Engineer: The target is a CobW C-terminal domain-containing protein from Heterosigma akashiwo: MPTCTLPFCVCLLQPNSLTRLMDFVVSDMSTVIRSKGFCWLATRNDQMGVWSQAGGSYTQGPGGAWWAATPAAEWPEDPEEAACVREDFEGPYGDRRQELVFIGMGMDASQLRGRLTNALLTDKEMAAGPASWAALEDSFPEWLLEGAEEGEEDK

The starting design is a 65-residue minibinder: QPSAEDLILISIRQGPKGGRPEEEIYVFKPEDRDIMLEYLKSKYPSELIKEGIRELMRMIEELRQ

Predicted structure:
Amino acid sequence: MPTCTLPFCVCLLQPNSLTRLMDFVVSDMSTVIRSKGFCWLATRNDQMGVWSQAGGSYTQGPGGAWWAATPAAEWPEDPEEAACVREDFEGPYGDRRQELVFIGMGMDASQLRGRLTNALLTDKEMAAGPASWAALEDSFPEWLLEGAEEGEEDK
Amino acid sequence: QPSAEDLILISIRQGPKGGRPEEEIYVFKPEDRDIMLEYLKSKYPSELIKEGIRELMRMIEELRQ
């Protein structure tokens, strides 16, 4: 039978500082074979950040707008599909969240969680609100949202 | 308790996610991997987890060389 350990620290509803998240990525990933998912970035609050890492290779790119950042006119027209969208909504930030999967050997879950927690906004940063988050340091390249849609057919 | 050869999957969810735990940790021994992977696929059908599991299976095969 699989062993499922569910030790929880209080997981706050907070985005990441992109700068601190990138420090995590480049510093110590030796036990992580692969990681994937999406994350919420304070300086890029409207766009889902798609995370993909394999070995020493890492990419972070746009995954589309959060539904919470999408005008209602652009939501699915089918009421049942719109209801499915709302299932991920909770609190003032809607569907904004992190979902990350790490696969590896010799990983220490408490250490990994602690390092990821260090990338989150502090409570003071969080309380300052989205307008203040936009002013946080983000020296990384802007995502090419309009002209670099995924799923291109030619290349 | 995990050994150095055990495969570990850590799924971390931060923020609201109805009904799902915020952190899940799965440890499986190499001989139990097929059973564990089928269980995880049924419990976490998202493409992210399925892709991670496929990559894990590929890497396990390479290590057995």
């Amino acid at each position: 039978m699989p062993t499922c350990t569910l030790p929880f620290c209080v997981c706050l509803l907070q985005p990441n500082s992109l700068t601190r998240l990138m420090d995590f990525v480049v510093s110590d990933m030796s036990t992580v074979i692969r990681s994937k998912g999406f994350c919420w970035l304070a300086t890029r609050n409207d766009q889902m950040g798609v995370w993909s890492q394999a070995g020493g290779s890492y990419t972070q790119g746009p995954g589309g707008a959060w539904w919470a950042a999408t005008p209602a006119a652009e939501w699915p027209e089918d009421p049942e599909e719109a209801a499915c969208v709302r299932e991920d909504f909770e609190g003032p930030y809607g569907d904004r969240r992190q979902e990350l999967v790490f696969i590896g050997m010799g990983m220490d879950a408490s250490q990994l969680r602690g390092r990821l927690t260090n990338a989150l906004l502090t409570d003071k940063e969080m309380a300052a609100g989205p307008a203040s988050w936009a002013a946080l340091e983000d020296s990384f390249p802007e995502w090419l949202l309009e002209g670099a849609e995924e799923g291109e057919e030619d290349k | 308790q995990p050994s150095a050869e055990d495969l570990i999957l850590i799924s971390i969810r931060q923020g609201p996610k109805g009904g799902r735990p915020e952190e899940e940790i799965y440890v499986f021994k190499p001989e139990d991997r097929d059973i564990m992977l089928e269980y995880l696929k049924s419990k976490y059908p998202s493409e992210l987890i399925k892709e991670g599991i496929r990559e894990l299976m590929r890497m396990i095969e390479e290590l057995r060389q």

How does it sit?

Analyst: Its first strand pairs with a target strand, with binder Ile8, Ile10, Ile12 and Gln14 making backbone hydrogen bonds to target Gly104, Phe102, Leu100 and Gln98. Its second helix lies against target Ile33, Arg34, Lys36, Val101 and Ile103. Every structure and binding outcome here is computed rather than measured.

Engineer: Do Gly15→Trp and Pro16→Ser together impair binding?

Analyst: Yes, predicted binding is impaired. In the reference, the best design so far, Gly15 grazes target Leu13 and Arg97, and Pro16 rests on target Glu90. The variant has no reliable pose, though tryptophan may crowd this loop.

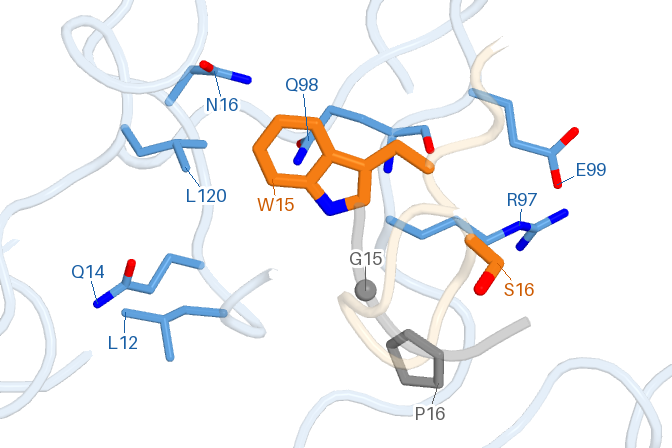
Gly15→Trp and Pro16→Ser overlaid on the earlier pose near target Arg97 and Gln98, with old side chains gray, new ones orange and target residues blue. Each close-up shows one of several predicted models, with close polar atoms joined by dashes; only those that persist from model to model count as bonds in the text.

Engineer: Is Ile8→Asn with Ile10→Val deleterious?

Analyst: Yes, deleterious in the prediction, with no settled pose. Both isoleucines touch target Met107, and Ile10 also reaches target Ala109 and Leu112. A polar residue and a shorter one probably cover that hydrophobic patch less well.

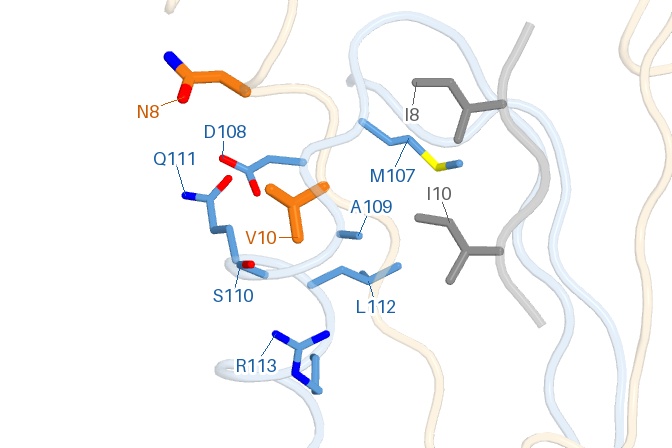
Ile8→Asn and Ile10→Val overlaid near target Met107, Ala109 and Leu112.

Engineer: Does Pro16→Ala improve binding?

Analyst: Yes, computed binding improves, and this becomes the reference. Alanine only brushes target Glu90, where proline made fuller contact, so contacts don't explain the gain. Removing the ring may let the loop relax.

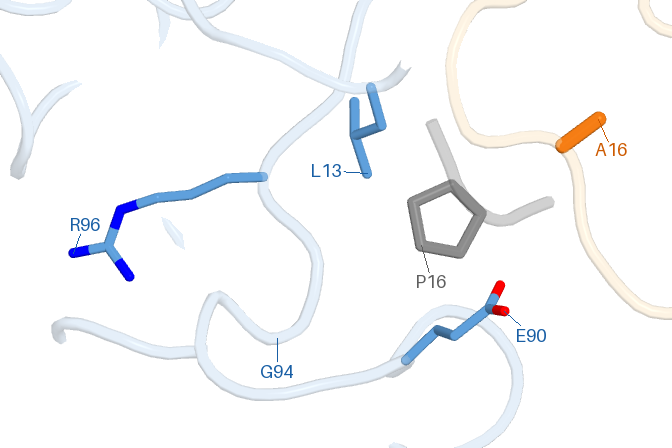
Pro16→Ala near target Glu90 and Arg96.

Engineer: What is the expected affinity change for Pro21→Phe?

Analyst: A predicted decrease. Pro21 has no consistent target contact, and the variant's placement is uncertain. Proline's rigidity may help shape the loop.

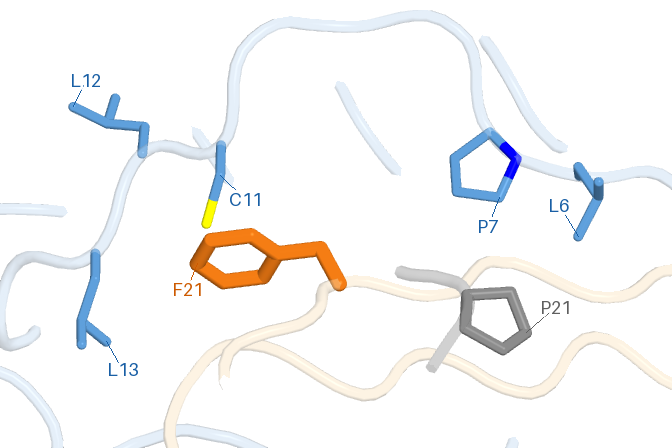
Pro21→Phe overlaid near target Cys11, Leu12 and Leu13.

Engineer: Does Gln14→Ser with Glu55→Asp impair binding?

Analyst: Yes, modelled binding weakens, leaving no dependable pose. Gln14 hydrogen-bonds to target Gln98 and touches target Leu120, while Glu55 forms a salt bridge with target Arg34. Both replacements are shorter, and either could be responsible.

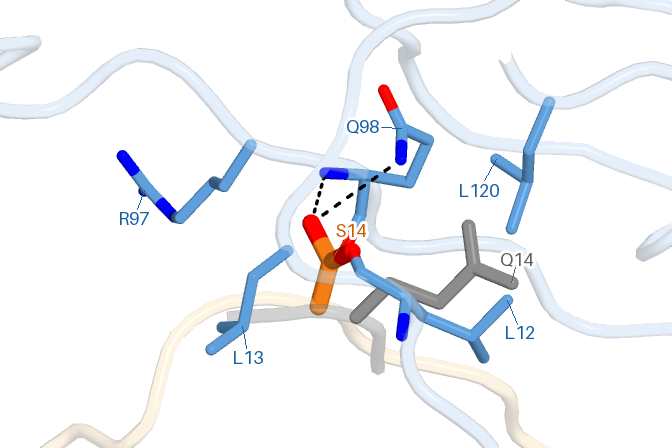
Gln14→Ser near target Gln98 and Leu120.

Engineer: Is Ile10→Leu with Tyr26→Ala deleterious?

Analyst: Yes, severely so in the prediction, and the pose is unresolved. Leucine changes the branching against target Met107 and Ala109, while alanine removes the ring resting on target Pro2. Either might loosen the fit.

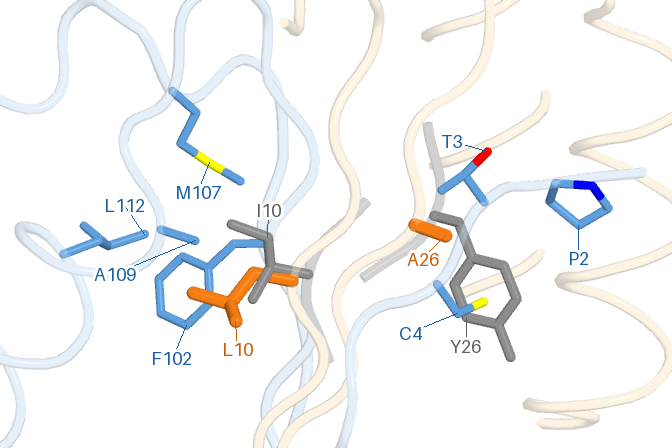
Ile10→Leu and Tyr26→Ala near target Pro2, Met107 and Ala109.

Engineer: Does Ala16→Ser with Ser46→Ala improve binding?

Analyst: No, predicted binding is far worse, with no clear pose. Ala16 only skims target Glu90 and Ser46 has no regular partner, so the contacts offer little explanation.

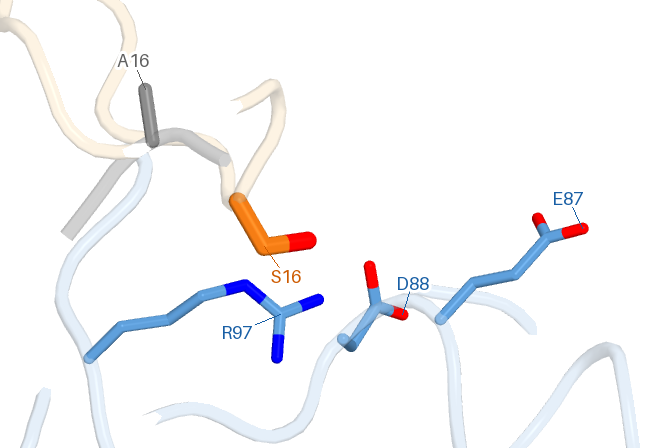
Ala16→Ser overlaid near target Glu87, Asp88 and Arg97.

Engineer: What affinity change is expected for Glu23→Leu with Glu24→Asp?

Analyst: A large predicted decrease, without a trustworthy pose. Leucine cannot keep Glu23's salt bridge to target Arg113. That is a plausible cause, since Glu24 makes no lasting target contact.

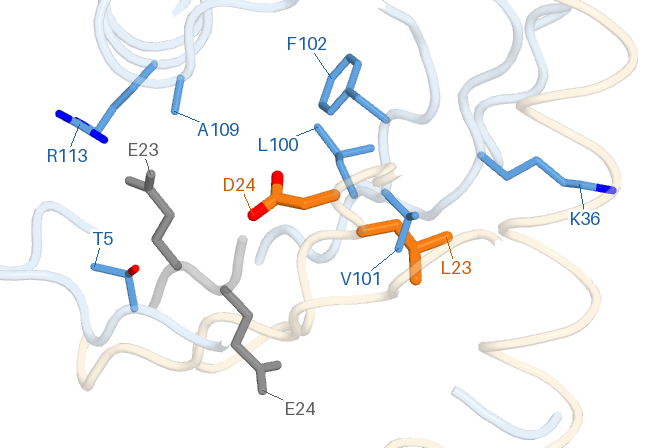
Glu23→Leu and Glu24→Asp overlaid near target Ala109 and Arg113.

Engineer: Do Ile8→Val and Tyr26→His impair binding?

Analyst: Yes, computed binding falls sharply and the pose becomes uncertain. Valine offers less surface to target Met107, and histidine brings a smaller, more polar ring to target Pro2. Both could weaken nonpolar packing.

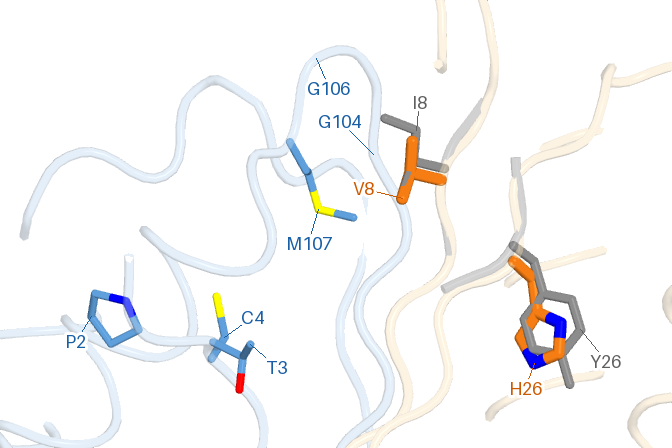
Ile8→Val and Tyr26→His near target Pro2, Gly104 and Met107.

Engineer: Is Gln14→Ser with Ile49→Val deleterious?

Analyst: Yes, strongly deleterious in the model, with no firm pose. Serine probably cannot match glutamine's reach toward target Gln98 and Leu120, and valine trims the side chain touching target Val101. Their effects can't be separated.

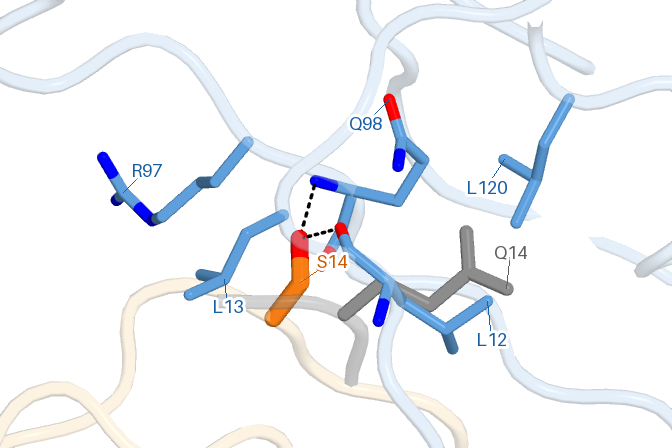
Gln14→Ser beside target Leu12, Gln98 and Leu120.

Engineer: Does Tyr26→Trp with Phe28→Val improve binding?

Analyst: No, predicted binding is much worse, and no reliable pose emerges. Tryptophan may be too bulky beside target Pro2. Phe28 makes no consistent target contact, but shrinking it could disturb the binder's own fold.

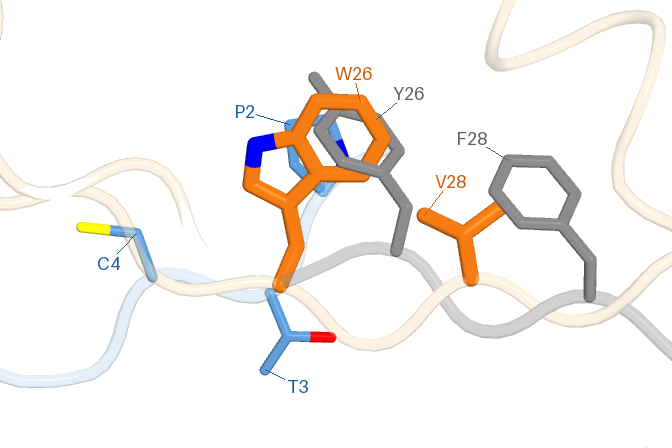
Tyr26→Trp and Phe28→Val near target Pro2, Thr3 and Cys4.

Engineer: What is the expected affinity change for Pro45→Phe with Glu55→Ser?

Analyst: A predicted increase, so both join the reference. Ser55 hydrogen-bonds to target Arg34 in place of the salt bridge, and binder Ile8 gains contact with target Gly106. Neither proline nor phenylalanine at 45 steadily touches the target here. Either substitution could supply the gain, but that salt bridge appears dispensable.

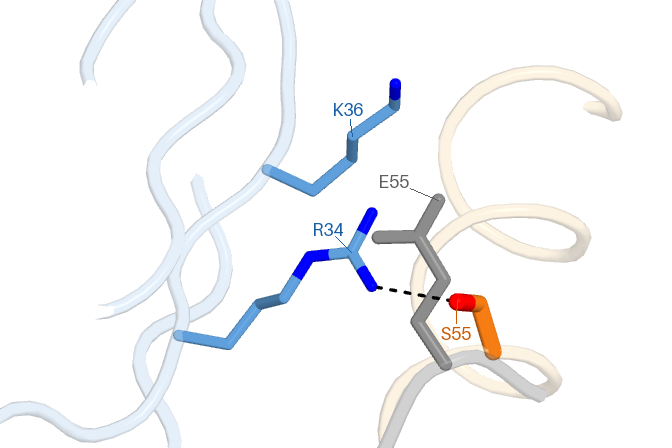
Glu55→Ser near target Arg34 and Lys36.

Engineer: Does Glu23→Val with Ile49→Leu impair binding?

Analyst: Yes, modelled binding is badly impaired, with an unsettled pose. Valine removes the charge paired with target Arg113, and leucine reshapes the side chain against target Val101. The lost salt bridge is again a suspect.

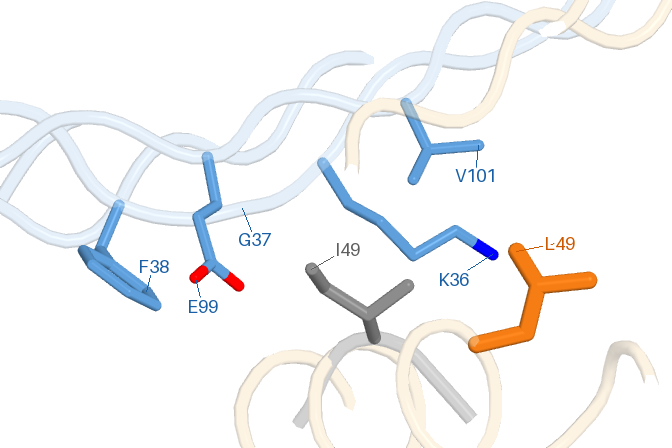
Ile49→Leu near target Lys36, Phe38 and Val101.

Engineer: Is Pro21→Phe deleterious on this reference?

Analyst: Yes, predicted binding drops steeply. The ring now reaches target Cys11, and binder Tyr26 and Phe28 pick up target Cys4 and Pro2. However, binder Leu7 and Ile8 lose contact with target Gly104 and Gly106. Perhaps the altered loop seats the first strand less well.

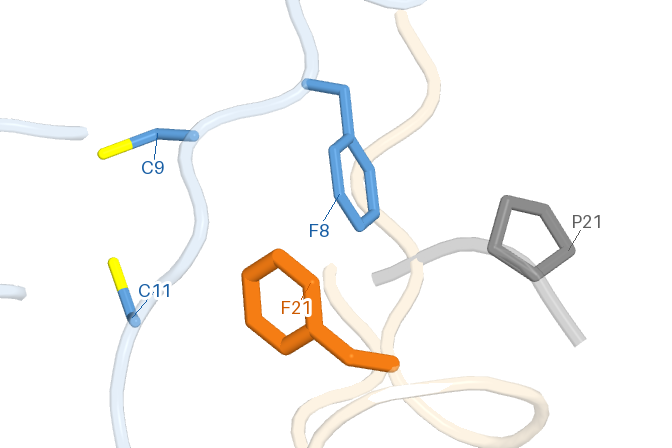
Pro21→Phe near target Phe8, Cys9 and Cys11, with the old binder overlaid on the new pose.

Engineer: Does Ser11→Met with Gly15→Met improve binding?

Analyst: No, computed binding is far worse, without a dependable pose. Ser11 lightly touches target Leu100 and Val101, as Gly15 does target Leu13 and Arg97. There may be too little room for methionine at either site.

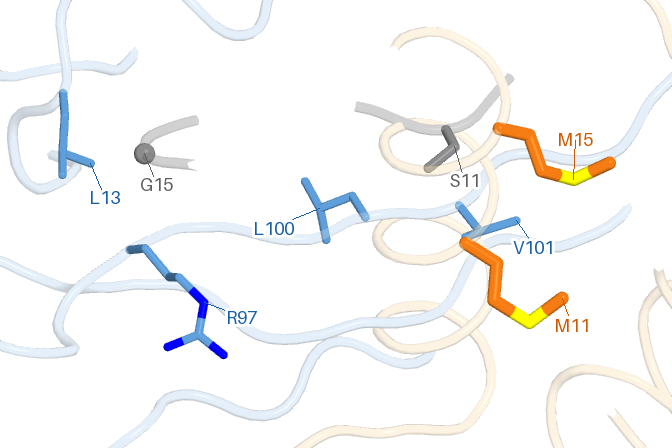
Ser11→Met and Gly15→Met overlaid near target Leu13, Arg97, Leu100 and Val101.

Engineer: What affinity change is expected for Gly15→Ala?

Analyst: A predicted decrease. Alanine still grazes target Arg97 but leaves target Leu13. The pose shifts, and binder Leu7 and Ile8 lose contacts with target Ile103, Gly104 and Gly106. Since even a methyl group costs something, the loop probably needs glycine's size or backbone freedom.

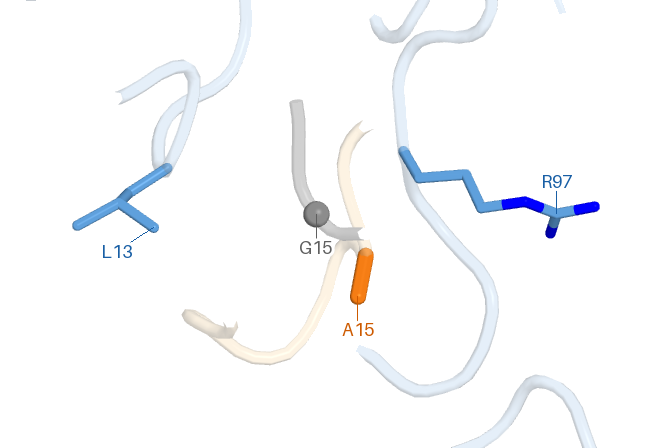
Gly15→Ala near target Leu13 and Arg97.

Engineer: Do Ile8→Leu and Gly18→Ser impair binding?

Analyst: No, predicted binding improves greatly, making this the reference. Leu8 keeps the backbone bond to target Gly104 and the contact with target Met107, but leaves target Gly106. Ser18 forms a backbone hydrogen bond with target Glu87, where glycine had no steady partner.

The pose shifts too. Binder Pro2 and Asp6 meet target Met105 and binder Ala16 settles on target Glu90, while binder Leu7 leaves target Ile103 and Gly104, and binder Ile12 leaves target Phe102. New anchoring at both ends of the strand may explain the gain, though neither substitution is isolated.

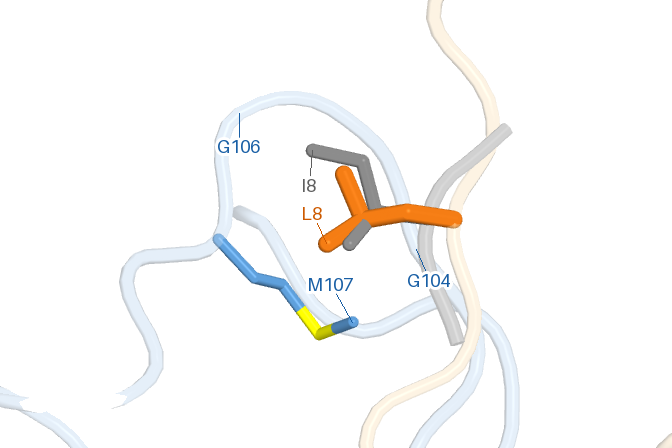
Ile8→Leu near target Gly104, Gly106 and Met107.

Engineer: Is Leu8→Ile with Phe45→Pro deleterious?

Analyst: Yes, strongly so in the prediction. Ile8 keeps leucine's partners, but Pro45 loses the contact Phe45 now makes with target Pro2. Binder Pro2 and Asp6 leave target Met105, and binder Ala16 leaves target Glu90. New contacts from binder Lys17 and Arg20 to target Glu87 and Asp88 don't compensate. Ser18 is still present, so Leu8, Phe45 or both appear to matter.

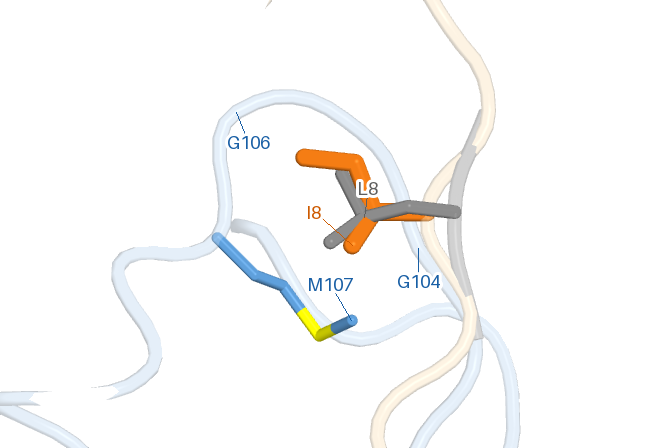
Leu8→Ile beside target Gly104, Gly106 and Met107.

Engineer: Which design is best overall?

Analyst: The one carrying Ile8→Leu, Pro16→Ala, Gly18→Ser, Pro45→Phe and Glu55→Ser. It is predicted to bind far better than the start, with a confidently modelled interface.

Its sequence is: QPSAEDLLLISIRQGAKSGRPEEEIYVFKPEDRDIMLEYLKSKYFSELIKEGIRSLMRMIEELRQ

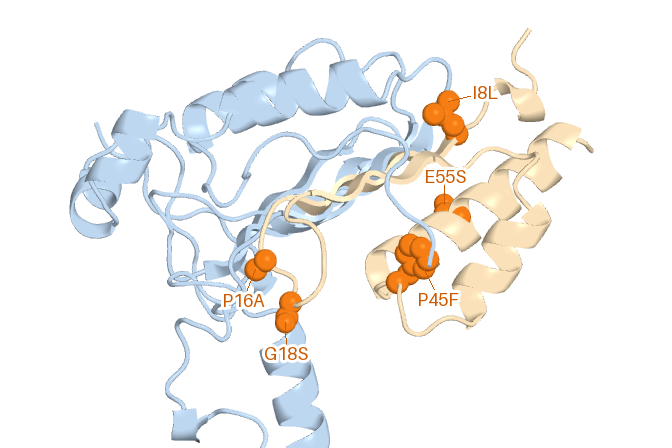
The final complex, with the target pale blue, the binder pale orange and side chains that differ from the start as orange spheres.

Engineer: What does this target want from a binder?

Analyst: The predictions favor a strand paired through binder positions 8, 10, 12 and 14, with Leu8 and Ile10 covering target Met107 and Gln14 hydrogen-bonding to target Gln98. Hydrophobic binder residues Leu9, Leu48, Leu56 and Met59 cover the surface around target Val101 and Ile103, though none is varied here.

In the binder's loop, they favor Gly15, Ala16, Ser18 and Pro21. Around the edges, they favor aromatic Tyr26 and Phe45 against target Pro2, acidic Glu23 and Glu51 opposite target Arg113 and Lys36, and small, polar Ser55 beside target Arg34.

The clearest things to avoid in the binder are a side chain at 15 and phenylalanine at 21. The predictions also discourage shortening 8 or 14, removing the charge at 23, and replacing Ile10, Tyr26 or Ile49, but those lessons come from paired substitutions and are less certain.